# Substitutions in an antibody Fv against ribosomal protein S17

The target was 30S ribosomal protein S17 from unclassified Mycoplasmatales.

Target sequence: MNQVFTGTVIGLKNAKTATVELVTNRLHDKYRKLIKSKKKIQAHNENHELQVGDRVIIKSSRPYSATKRFLVIEKVKSAIPRGVVE

Starting Fv, numbered sequentially along each chain: VH: EVQLVESGGGLVQPGGSLRLSCAASGFPLRYFDMTWVRQAPGKGLEWVSYINDKGRKTYYADSVKGRFTISRDNSKNTLYLQMNSLRAEDTAVYYCARLVRDGSTIVSNVWGQGTLVTVSS VL: DIQMTQSPSSLSASVGDRVTITCQASQDIGTNVNWYQQKPGKAPKLLIYDADDLETGVPSRFSGSGSGTDFTFTISSLQPEDIATYYCQQDDGGIATFGQGTKVEIK

The predicted pose of the binder on its target:
Amino acid sequence: MNQVFTGTVIGLKNAKTATVELVTNRLHDKYRKLIKSKKKIQAHNENHELQVGDRVIIKSSRPYSATKRFLVIEKVKSAIPRGVVE
Amino acid sequence: EVQLVESGGGLVQPGGSLRLSCAASGFPLRYFDMTWVRQAPGKGLEWVSYINDKGRKTYYADSVKGRFTISRDNSKNTLYLQMNSLRAEDTAVYYCARLVRDGSTIVSNVWGQGTLVTVSS
Amino acid sequence: DIQMTQSPSSLSASVGDRVTITCQASQDIGTNVNWYQQKPGKAPKLLIYDADDLETGVPSRFSGSGSGTDFTFTISSLQPEDIATYYCQQDDGGIATFGQGTKVEIK
């Protein structure tokens, strides 16, 4: 659980590197309301065909480089019928 | 192709036992927490059990606690549900599902097709 | 023990109608609510997670809102393929609770 996250591809540096945005919610102490918090990470993409906007599942891993400590393990696909946007 | 397939359902008498299997393909099960959810005929979804990725943390619904045991064999990419002391109210379609974190919540983003368990004399 | 009370239990609407389903949690759960669609004989499918975020491939006519204890799921313009039972669900570290479901039919 704690090593696996769903995020959105927001950049593709090259064929092997995806920039992935993670969204979390946290309780804001001052306002007592949930707020969205965003974090950008770099993930190694061995062989997935990715586009900006794709949803991916990433896993923390040993470093591939100084900033690339995650691996793309799955591109999220929907089983929703054809009349929907992918 | 990411897929879960349940098996092991069938007809069993009250007090009997069954073992359900959930075979994962297209992804390594060892990365994911897993859950069992059941649905009695004509009724809603009911959570049954949870197991974490390493198999060290488990939770059970009160209705099954002490009778059901969730387990996994990550080397075989398979999840199990051992069901003992079965009762008529355990009659349901049993689904396995993969859990992922998405936002601040946990979702069931891949489901099997379900396997029917019928507990009847 | 968190209870999720879903309303209505069933509804019938015309194609193009706005459909609204509500779900009430027995205690404050922040935005930890998901919505699932289930068609007869099929496994559930995730539509909305974390109260208001759409899953990949889900059309924009589906939406969710709310925080705390009161949550709403809306289909802005009902389509024939939206005939299904819809469930709200909260997850507390792997312990899940589903609402009782809302059956949506076309009249």
């Amino acid at each position: 659980m704690n090593q696996v996250f769903t995020g959105t591809v927001i950049g593709l540096k090259n064929a092997k590197t995806a920039t992935v945005e993670l969204v979390t919610n946290r309780l804001h102490d001052k306002y007592r309301k949930l707020i969205k918090s965003k974090k950008k990470i770099q993930a190694h993409n061995e062989n997935h065909e990715l586009q900006v906007g794709d949803r991916v599942i990433i896993k923390s891993s040993r470093p591939y480089s100084a900033t690339k400590r995650f691996l793309v393990i799955e591109k999220v696909k929907s089983a929703i019928p054809r009349g929907v946007v992918e | 192709e990411v897929q879960l397939v349940e098996s092991g359902g069938g007809l069993v008498q009250p007090g009997g036992s069954l073992r359900l299997s959930c075979a994962a393909s297209g992804f390594p099960l060892r990365y994911f927490d897993m859950t069992w959810v059941r649905q009695a005929p004509g009724k809603g979804l009911e959570w049954v059990s949870y197991i974490n990725d390493k198999g060290r943390k488990t939770y059970y619904a009160d209705s099954v606690k002490g009778r059901f045991t969730i387990s996994r064999d990550n080397s075989k990419n398979t999840l199990y549900l051992q069901m003992n002391s079965l009762r008529a109210e355990d009659t349901a379609v049993y689904y396995c599902a993969r859990l992922v974190r998405d936002g601040s919540t946990i979702v069931s983003n891949v489901w099997g097709q379900g396997t029917l368990v019928t507990v009847s004399s | 023990d968190i209870q999720m009370t879903q309303s209505p239990s069933s509804l019938s609407a015309s194609v193009g109608d706005r459909v609204t389903i509500t779900c009430q949690a027995s205690q404050d759960i922040g935005t930890n609510v998901n919505w699932y669609q289930q068609k007869p004989g099929k496994a559930p499918k995730l539509l909305i997670y974390d109260a208001d975020d759409l899953e990949t491939g889900v059309p924009s006519r589906f939406s969710g809102s709310g925080s705390g204890t009161d949550f709403t799921f809306t289909i802005s313009s009902l389509q024939p393929e939206d005939i299904a039972t819809y469930y709200c669900q909260q997850d507390d570290g792997g312990i899940a609770t589903f609402g009782q479901g809302t059956k949506v039919e076309i009249k």

All structures and binding effects described here were predicted by computation, and none was measured.

## The heavy-chain loops

The first design made the heavy-chain substitution Y31H, replacing a CDR-H1 tyrosine that lay against target K59 and I73. It was predicted to leave the binder about as potent as the running best, then the starting Fv, and was not kept. Histidine preserved that packing and hydrogen-bonded to K59, while light-chain D50 and D52 gained hydrogen bonds with target N25. A smaller ring apparently sufficed.

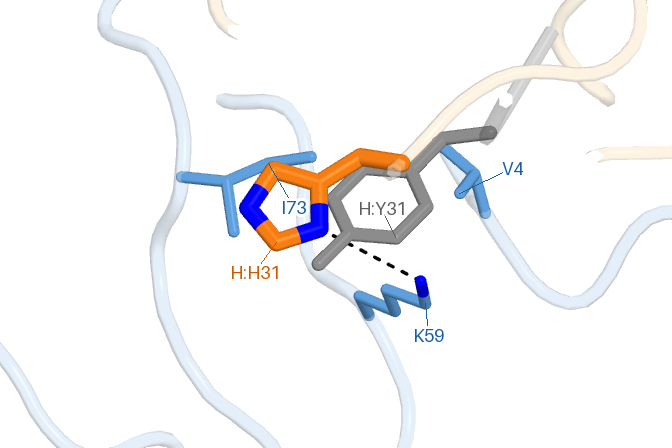
Heavy-chain Y31H with target V4, K59 and I73, showing the old side chain in gray, the new one in orange and target residues in blue. The close-ups each come from a single predicted structure, whose polar contacts are dashed; the description keeps to bonds found in a majority of the models.

Heavy-chain Y31E replaced the same tyrosine with glutamate. The computed effect on binding was unfavorable, and no reliable pose emerged. Although glutamate could in principle pair with target K59, it probably lacked the flat surface that tyrosine and histidine offered I73.

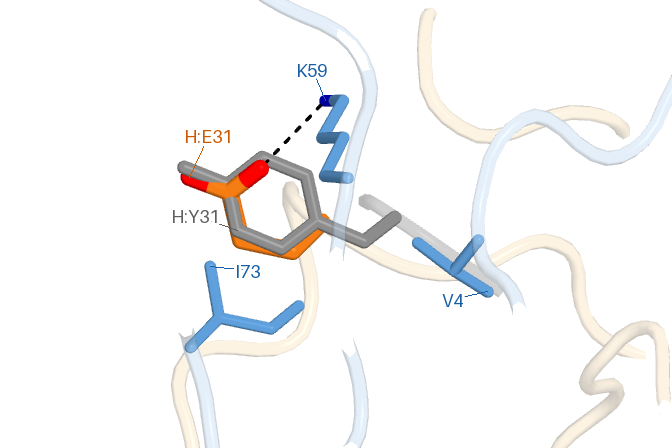
Heavy-chain Y31E with target V4, K59 and I73.

The next design combined heavy-chain D102E and G103A in CDR-H3. D102 had rested on target T6 and formed a salt bridge with R55, while G103 grazed V23 and T24. The pair appeared to impair predicted binding. E102 kept the aspartate's contacts and A103 still brushed V23, so the contacts offered little explanation, and neither substitution could be blamed individually.

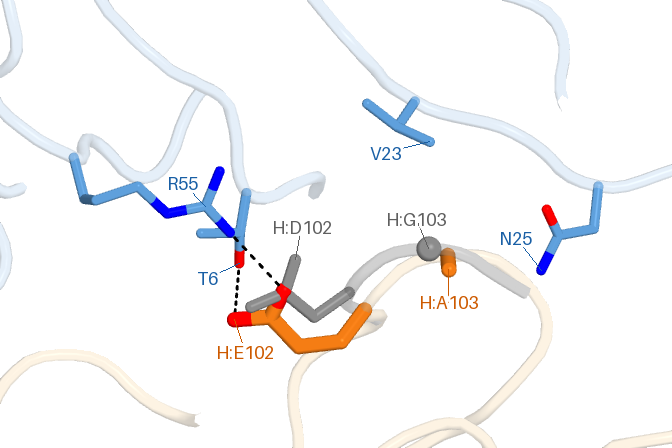
Heavy-chain D102E and G103A with target T6, V23, N25 and R55.

Heavy-chain F32Y added a hydroxyl to a ring nestled against target V4, I57 and I73. This variant was expected to bind about as well as the running best. The pose shifted, and the ring kept V4 and I73 while heavy-chain V100 took over I57. Heavy-chain D53 gained a salt bridge with target K59, and light-chain D50 a hydrogen bond to the target N25 backbone. The rearrangement seemed to accommodate the hydroxyl without net benefit.

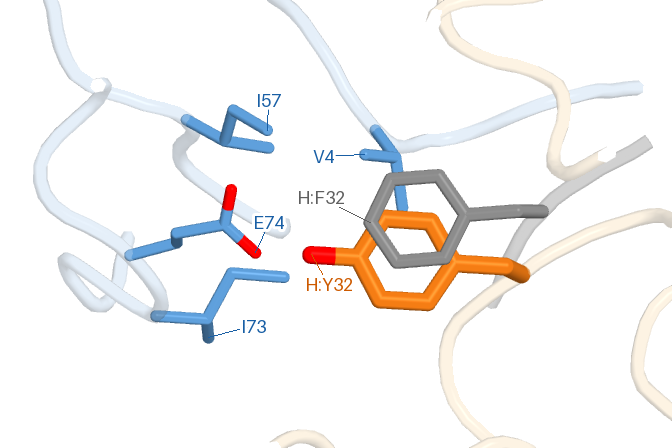
Heavy-chain F32Y with target V4, I57, I73 and E74.

## Around target R55 and its neighbors

Light-chain E55L replaced a CDR-L2 glutamate that had no persistent contact with the target. Modelling left the binder roughly as potent as before. Leucine found no lasting partner either, and a hydrophobic side chain presumably offers little without a surface to cover.

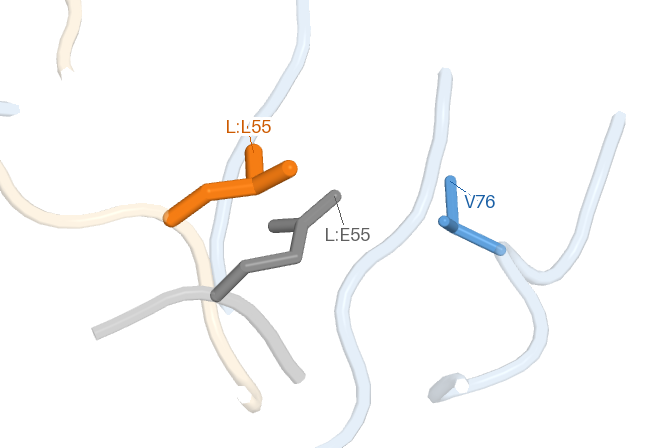
Light-chain E55L with target V76.

Heavy-chain D102W put tryptophan in place of the aspartate that met target T6 and R55. The predicted effect was strongly unfavorable, and the complex could not be modelled with confidence. The bulky indole was probably hard to fit into this polar site.

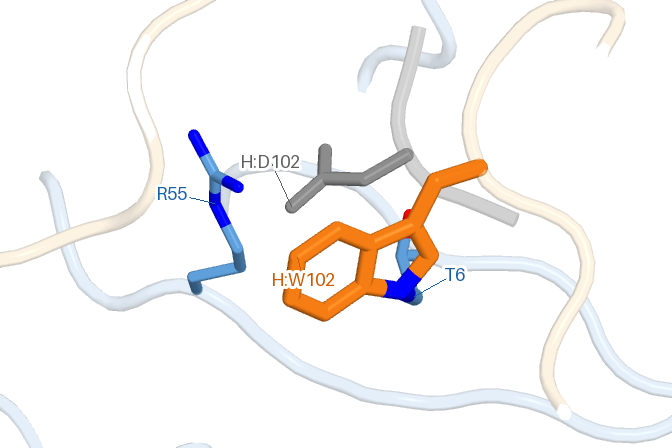
Heavy-chain D102W with target T6 and R55.

Light-chain Y49L removed a framework tyrosine that hydrogen-bonded to target R55. It appeared to have little effect on computed binding. Leucine made no stable target contact, suggesting that the hydrogen bond was dispensable in this setting.

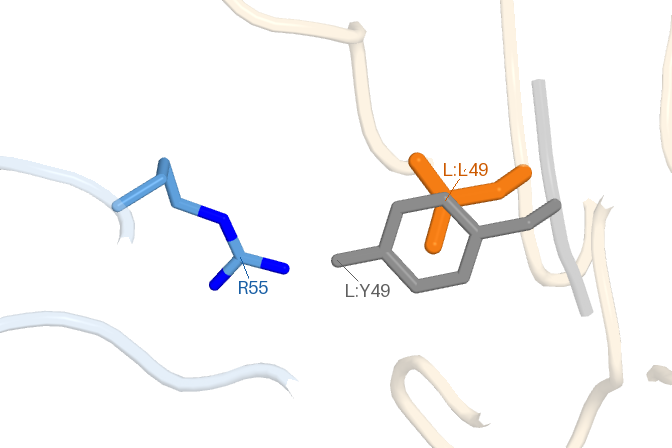
Light-chain Y49L with target R55.

Heavy-chain F32Y then returned alongside heavy-chain G103K, altering both the ring on target V4, I57 and I73 and the glycine skimming V23 and T24. This variant was predicted to bind far worse and had no dependable pose. Because F32Y alone had been tolerated, suspicion fell on the lysine, by itself or in combination. A long, charged side chain may not have fitted where glycine sat.

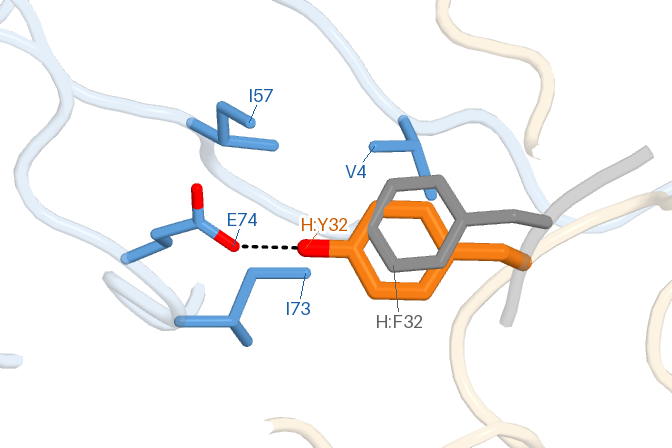
Heavy-chain F32Y with target V4, I57, I73 and E74.

## The rim of the heavy-chain site

Heavy-chain F27Y changed a CDR-H1 phenylalanine that only just reached target E74. In the model, it made the binder less potent than the running best. Tyrosine held no regular target contact. So faint a loss hardly explained the result, although the hydroxyl might have disturbed the loop's own packing.

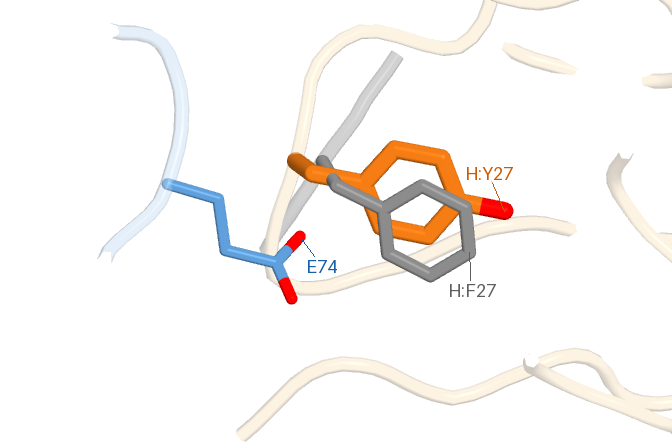
Heavy-chain F27Y with target E74.

Heavy-chain Y50F removed the hydroxyl from a CDR-H2 tyrosine that brushed target M1. The computed effect was essentially null. The pose moved and phenylalanine had no consistent target contact, so the touch on M1 probably mattered little.

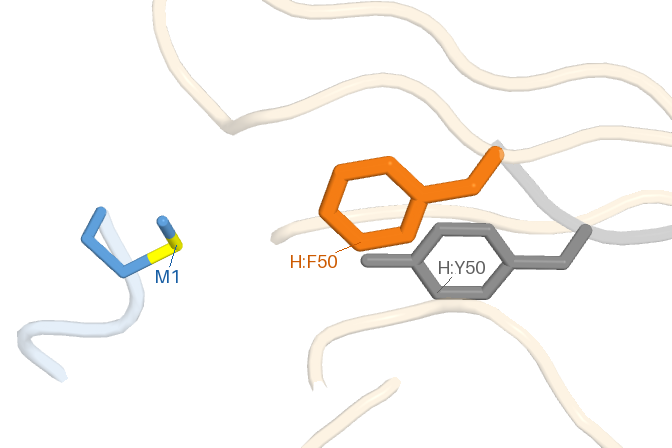
Heavy-chain Y50F with target M1.

Heavy-chain N109V replaced a CDR-H3 asparagine in marginal contact with target I57. It appeared to impair predicted binding severely, leaving no trustworthy pose. That slight contact could not account for the loss. Asparagine may have supported the loop's shape in a way that branched, nonpolar valine could not.

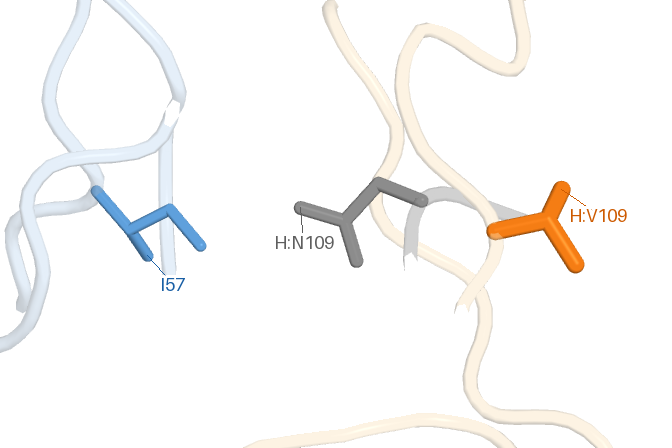
Heavy-chain N109V with target I57.

## The target N25 surface and the surrounding loops

Light-chain T31S trimmed a methyl group from a CDR-L1 threonine that hydrogen-bonded to target N25 and leaned on L34. This variant was predicted to bind better and became the running best. Serine kept the L34 contact but gave up the hydrogen bond. In a shifted pose, heavy-chain S104 and light-chain D50 gained hydrogen bonds to the target N25 backbone, and light-chain D28 formed a salt bridge with target R32. The smaller residue likely let neighboring loops settle more favorably.

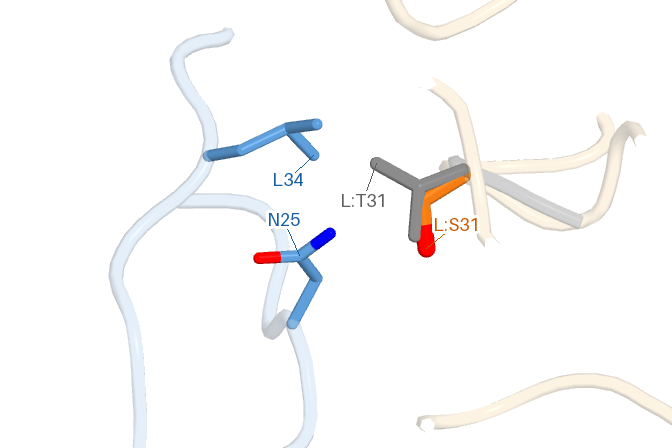
Light-chain T31S with target N25 and L34, with the previous binder superimposed on the new pose.

Heavy-chain Y59N, made on that background, changed a CDR-H2 tyrosine with no sustained target contact. Predicted potency stayed about level with the running best, and the substitution was not kept. Asparagine also stayed clear of the target. The salt bridge from light-chain D28 to target R32 disappeared, hinting that it contributed little.

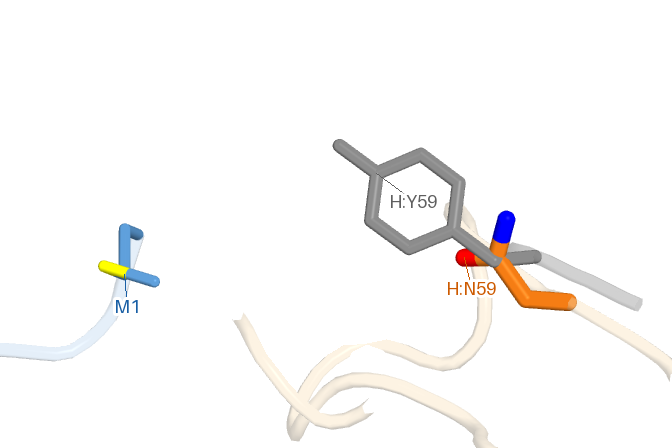
Heavy-chain Y59N with target M1.

Another design paired light-chain D28N and D52E. D28 had been paired with target R32, while D52 hydrogen-bonded to target N25 and formed a salt bridge with K36. The modelled effect was favorable, and both substitutions joined T31S in the running best. N28 merely grazed target L27, while E52 kept the K36 bridge and traded its N25 bond for packing against L34. Light-chain S31 now hydrogen-bonded to the target N25 backbone, and light-chain D53 also bonded to N25. Glutamate's extra reach may have helped, but neither substitution was tested alone.

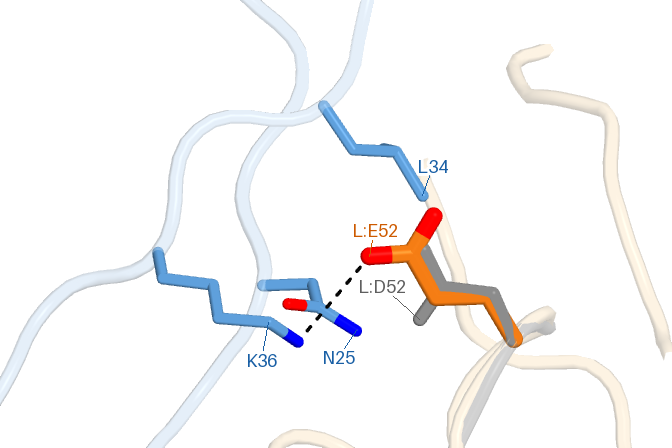
Light-chain D52E with target N25, L34 and K36.

Heavy-chain D102N removed the charge from the aspartate that contacted target T6 and R55. It appeared to improve predicted binding and was carried forward. Asparagine lost the salt bridge but hydrogen-bonded to T6. Heavy-chain V100 gained packing against target F5, while heavy-chain R101 lost one of its hydrogen bonds with T6. Together with the earlier glutamate and tryptophan designs, this suggested that a compact polar shape mattered more here than charge.

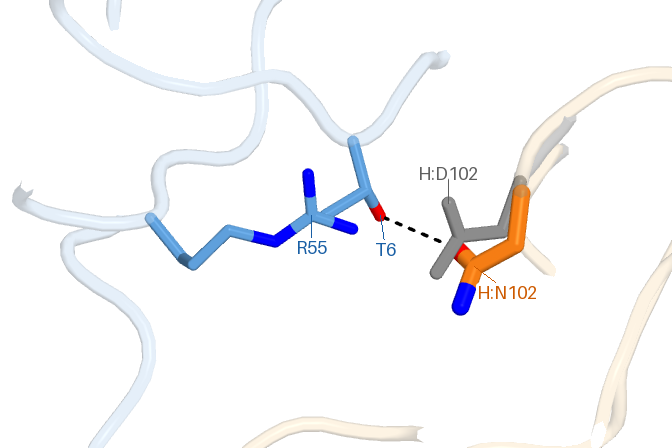
Heavy-chain D102N with target T6 and R55.

Light-chain Y49N revisited the tyrosine bonded to target R55. This variant was expected to bind worse than the running best. Asparagine had no enduring target contact, and light-chain D50 lost a hydrogen bond to target N25, although light-chain T56 reached target S78. Leucine had also given up R55 without penalty, albeit on the starting background, so hydrophobic bulk supporting the adjacent loop may have been what counted.

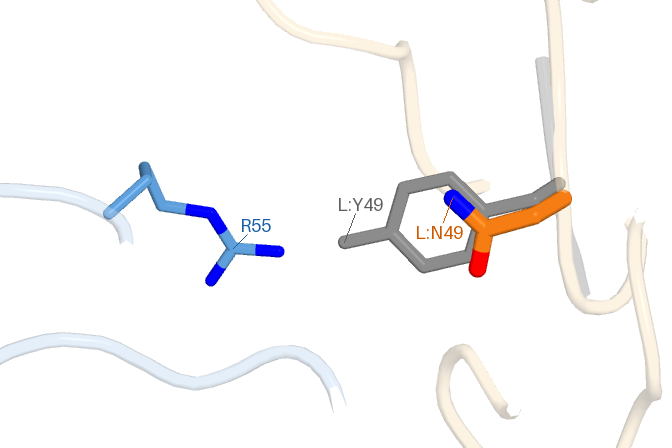
Light-chain Y49N with target R55.

Light-chain D50Y replaced an aspartate that sat against target N25 and hydrogen-bonded to it through both backbone and side chain. It was predicted to make the binder far less potent. Tyrosine still touched N25, but those hydrogen bonds vanished. Light-chain S31 and S67 also lost target L34, and light-chain Y49 lost target R55. The large ring likely pried apart a closely fitted polar network.

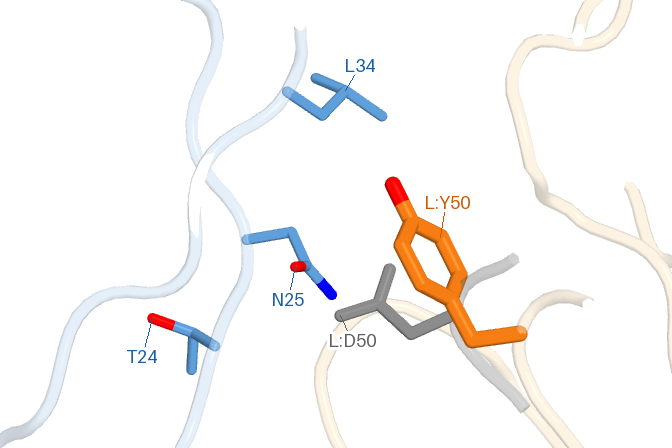
Light-chain D50Y with target T24, N25 and L34.

Light-chain D53Q changed an aspartate that hydrogen-bonded to target N25 and formed a salt bridge with K36. The computed effect was unfavorable. Glutamine lost both interactions and bonded to the target V23 backbone instead, while light-chain E52 left target L34 and bonded to N25. A short acidic side chain seemed better suited to linking N25 and K36.

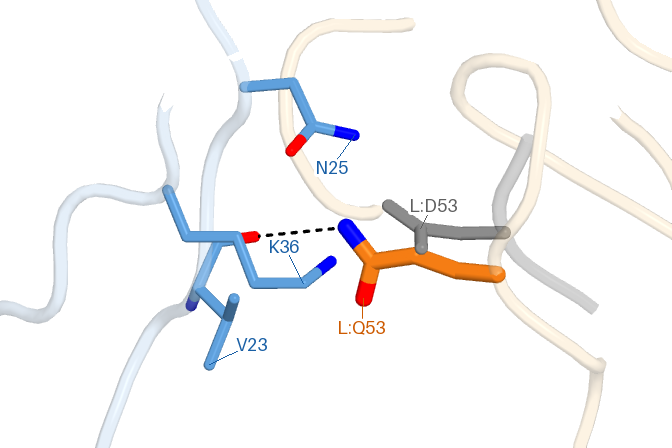
Light-chain D53Q with target V23, N25 and K36.

## What the target wants from a binder

The best design overall carried heavy-chain D102N and light-chain D28N, T31S and D52E. It was predicted to bind far better than the starting Fv, with a confidently modelled interface.

Final sequence: VH: EVQLVESGGGLVQPGGSLRLSCAASGFPLRYFDMTWVRQAPGKGLEWVSYINDKGRKTYYADSVKGRFTISRDNSKNTLYLQMNSLRAEDTAVYYCARLVRNGSTIVSNVWGQGTLVTVSS VL: DIQMTQSPSSLSASVGDRVTITCQASQNIGSNVNWYQQKPGKAPKLLIYDAEDLETGVPSRFSGSGSGTDFTFTISSLQPEDIATYYCQQDDGGIATFGQGTKVEIK

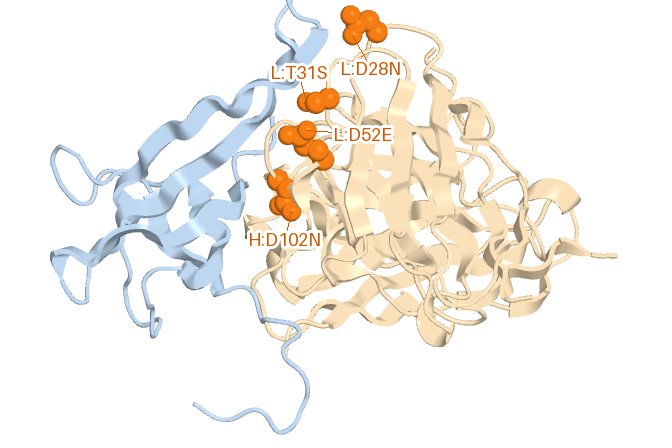
The whole final complex, with the target in pale blue, the binder in pale orange and side chains that differ from the start as orange spheres.

The predictions favored small polar and acidic residues around target N25, L34 and K36. Light-chain D50 anchored N25, light-chain D53 linked N25 to K36, and light-chain E52 paired with K36 while sharing L34 with light-chain S31 and S67. Nearby, light-chain position 49 tolerated tyrosine or leucine, each a sizeable, largely nonpolar side chain.

On the hydrophobic patch of target V4, F5, I57 and I73, the models favored rings at heavy-chain positions 31 and 32, accompanied by heavy-chain V100. Heavy-chain R101 made backbone hydrogen bonds with target V4 and T6, and compact, neutral asparagine was preferred at heavy-chain 102. Heavy-chain D53 and R98 flanked the patch with salt bridges to target K59 and E74, respectively.

The predictions argued against large aromatics at light-chain 50 or heavy-chain 102, glutamate at heavy-chain 31, asparagine at light-chain 49 and glutamine at light-chain 53. They also favored retaining heavy-chain F27 and N109 despite their faint contacts, and probably heavy-chain G103, which was only ever changed alongside another residue.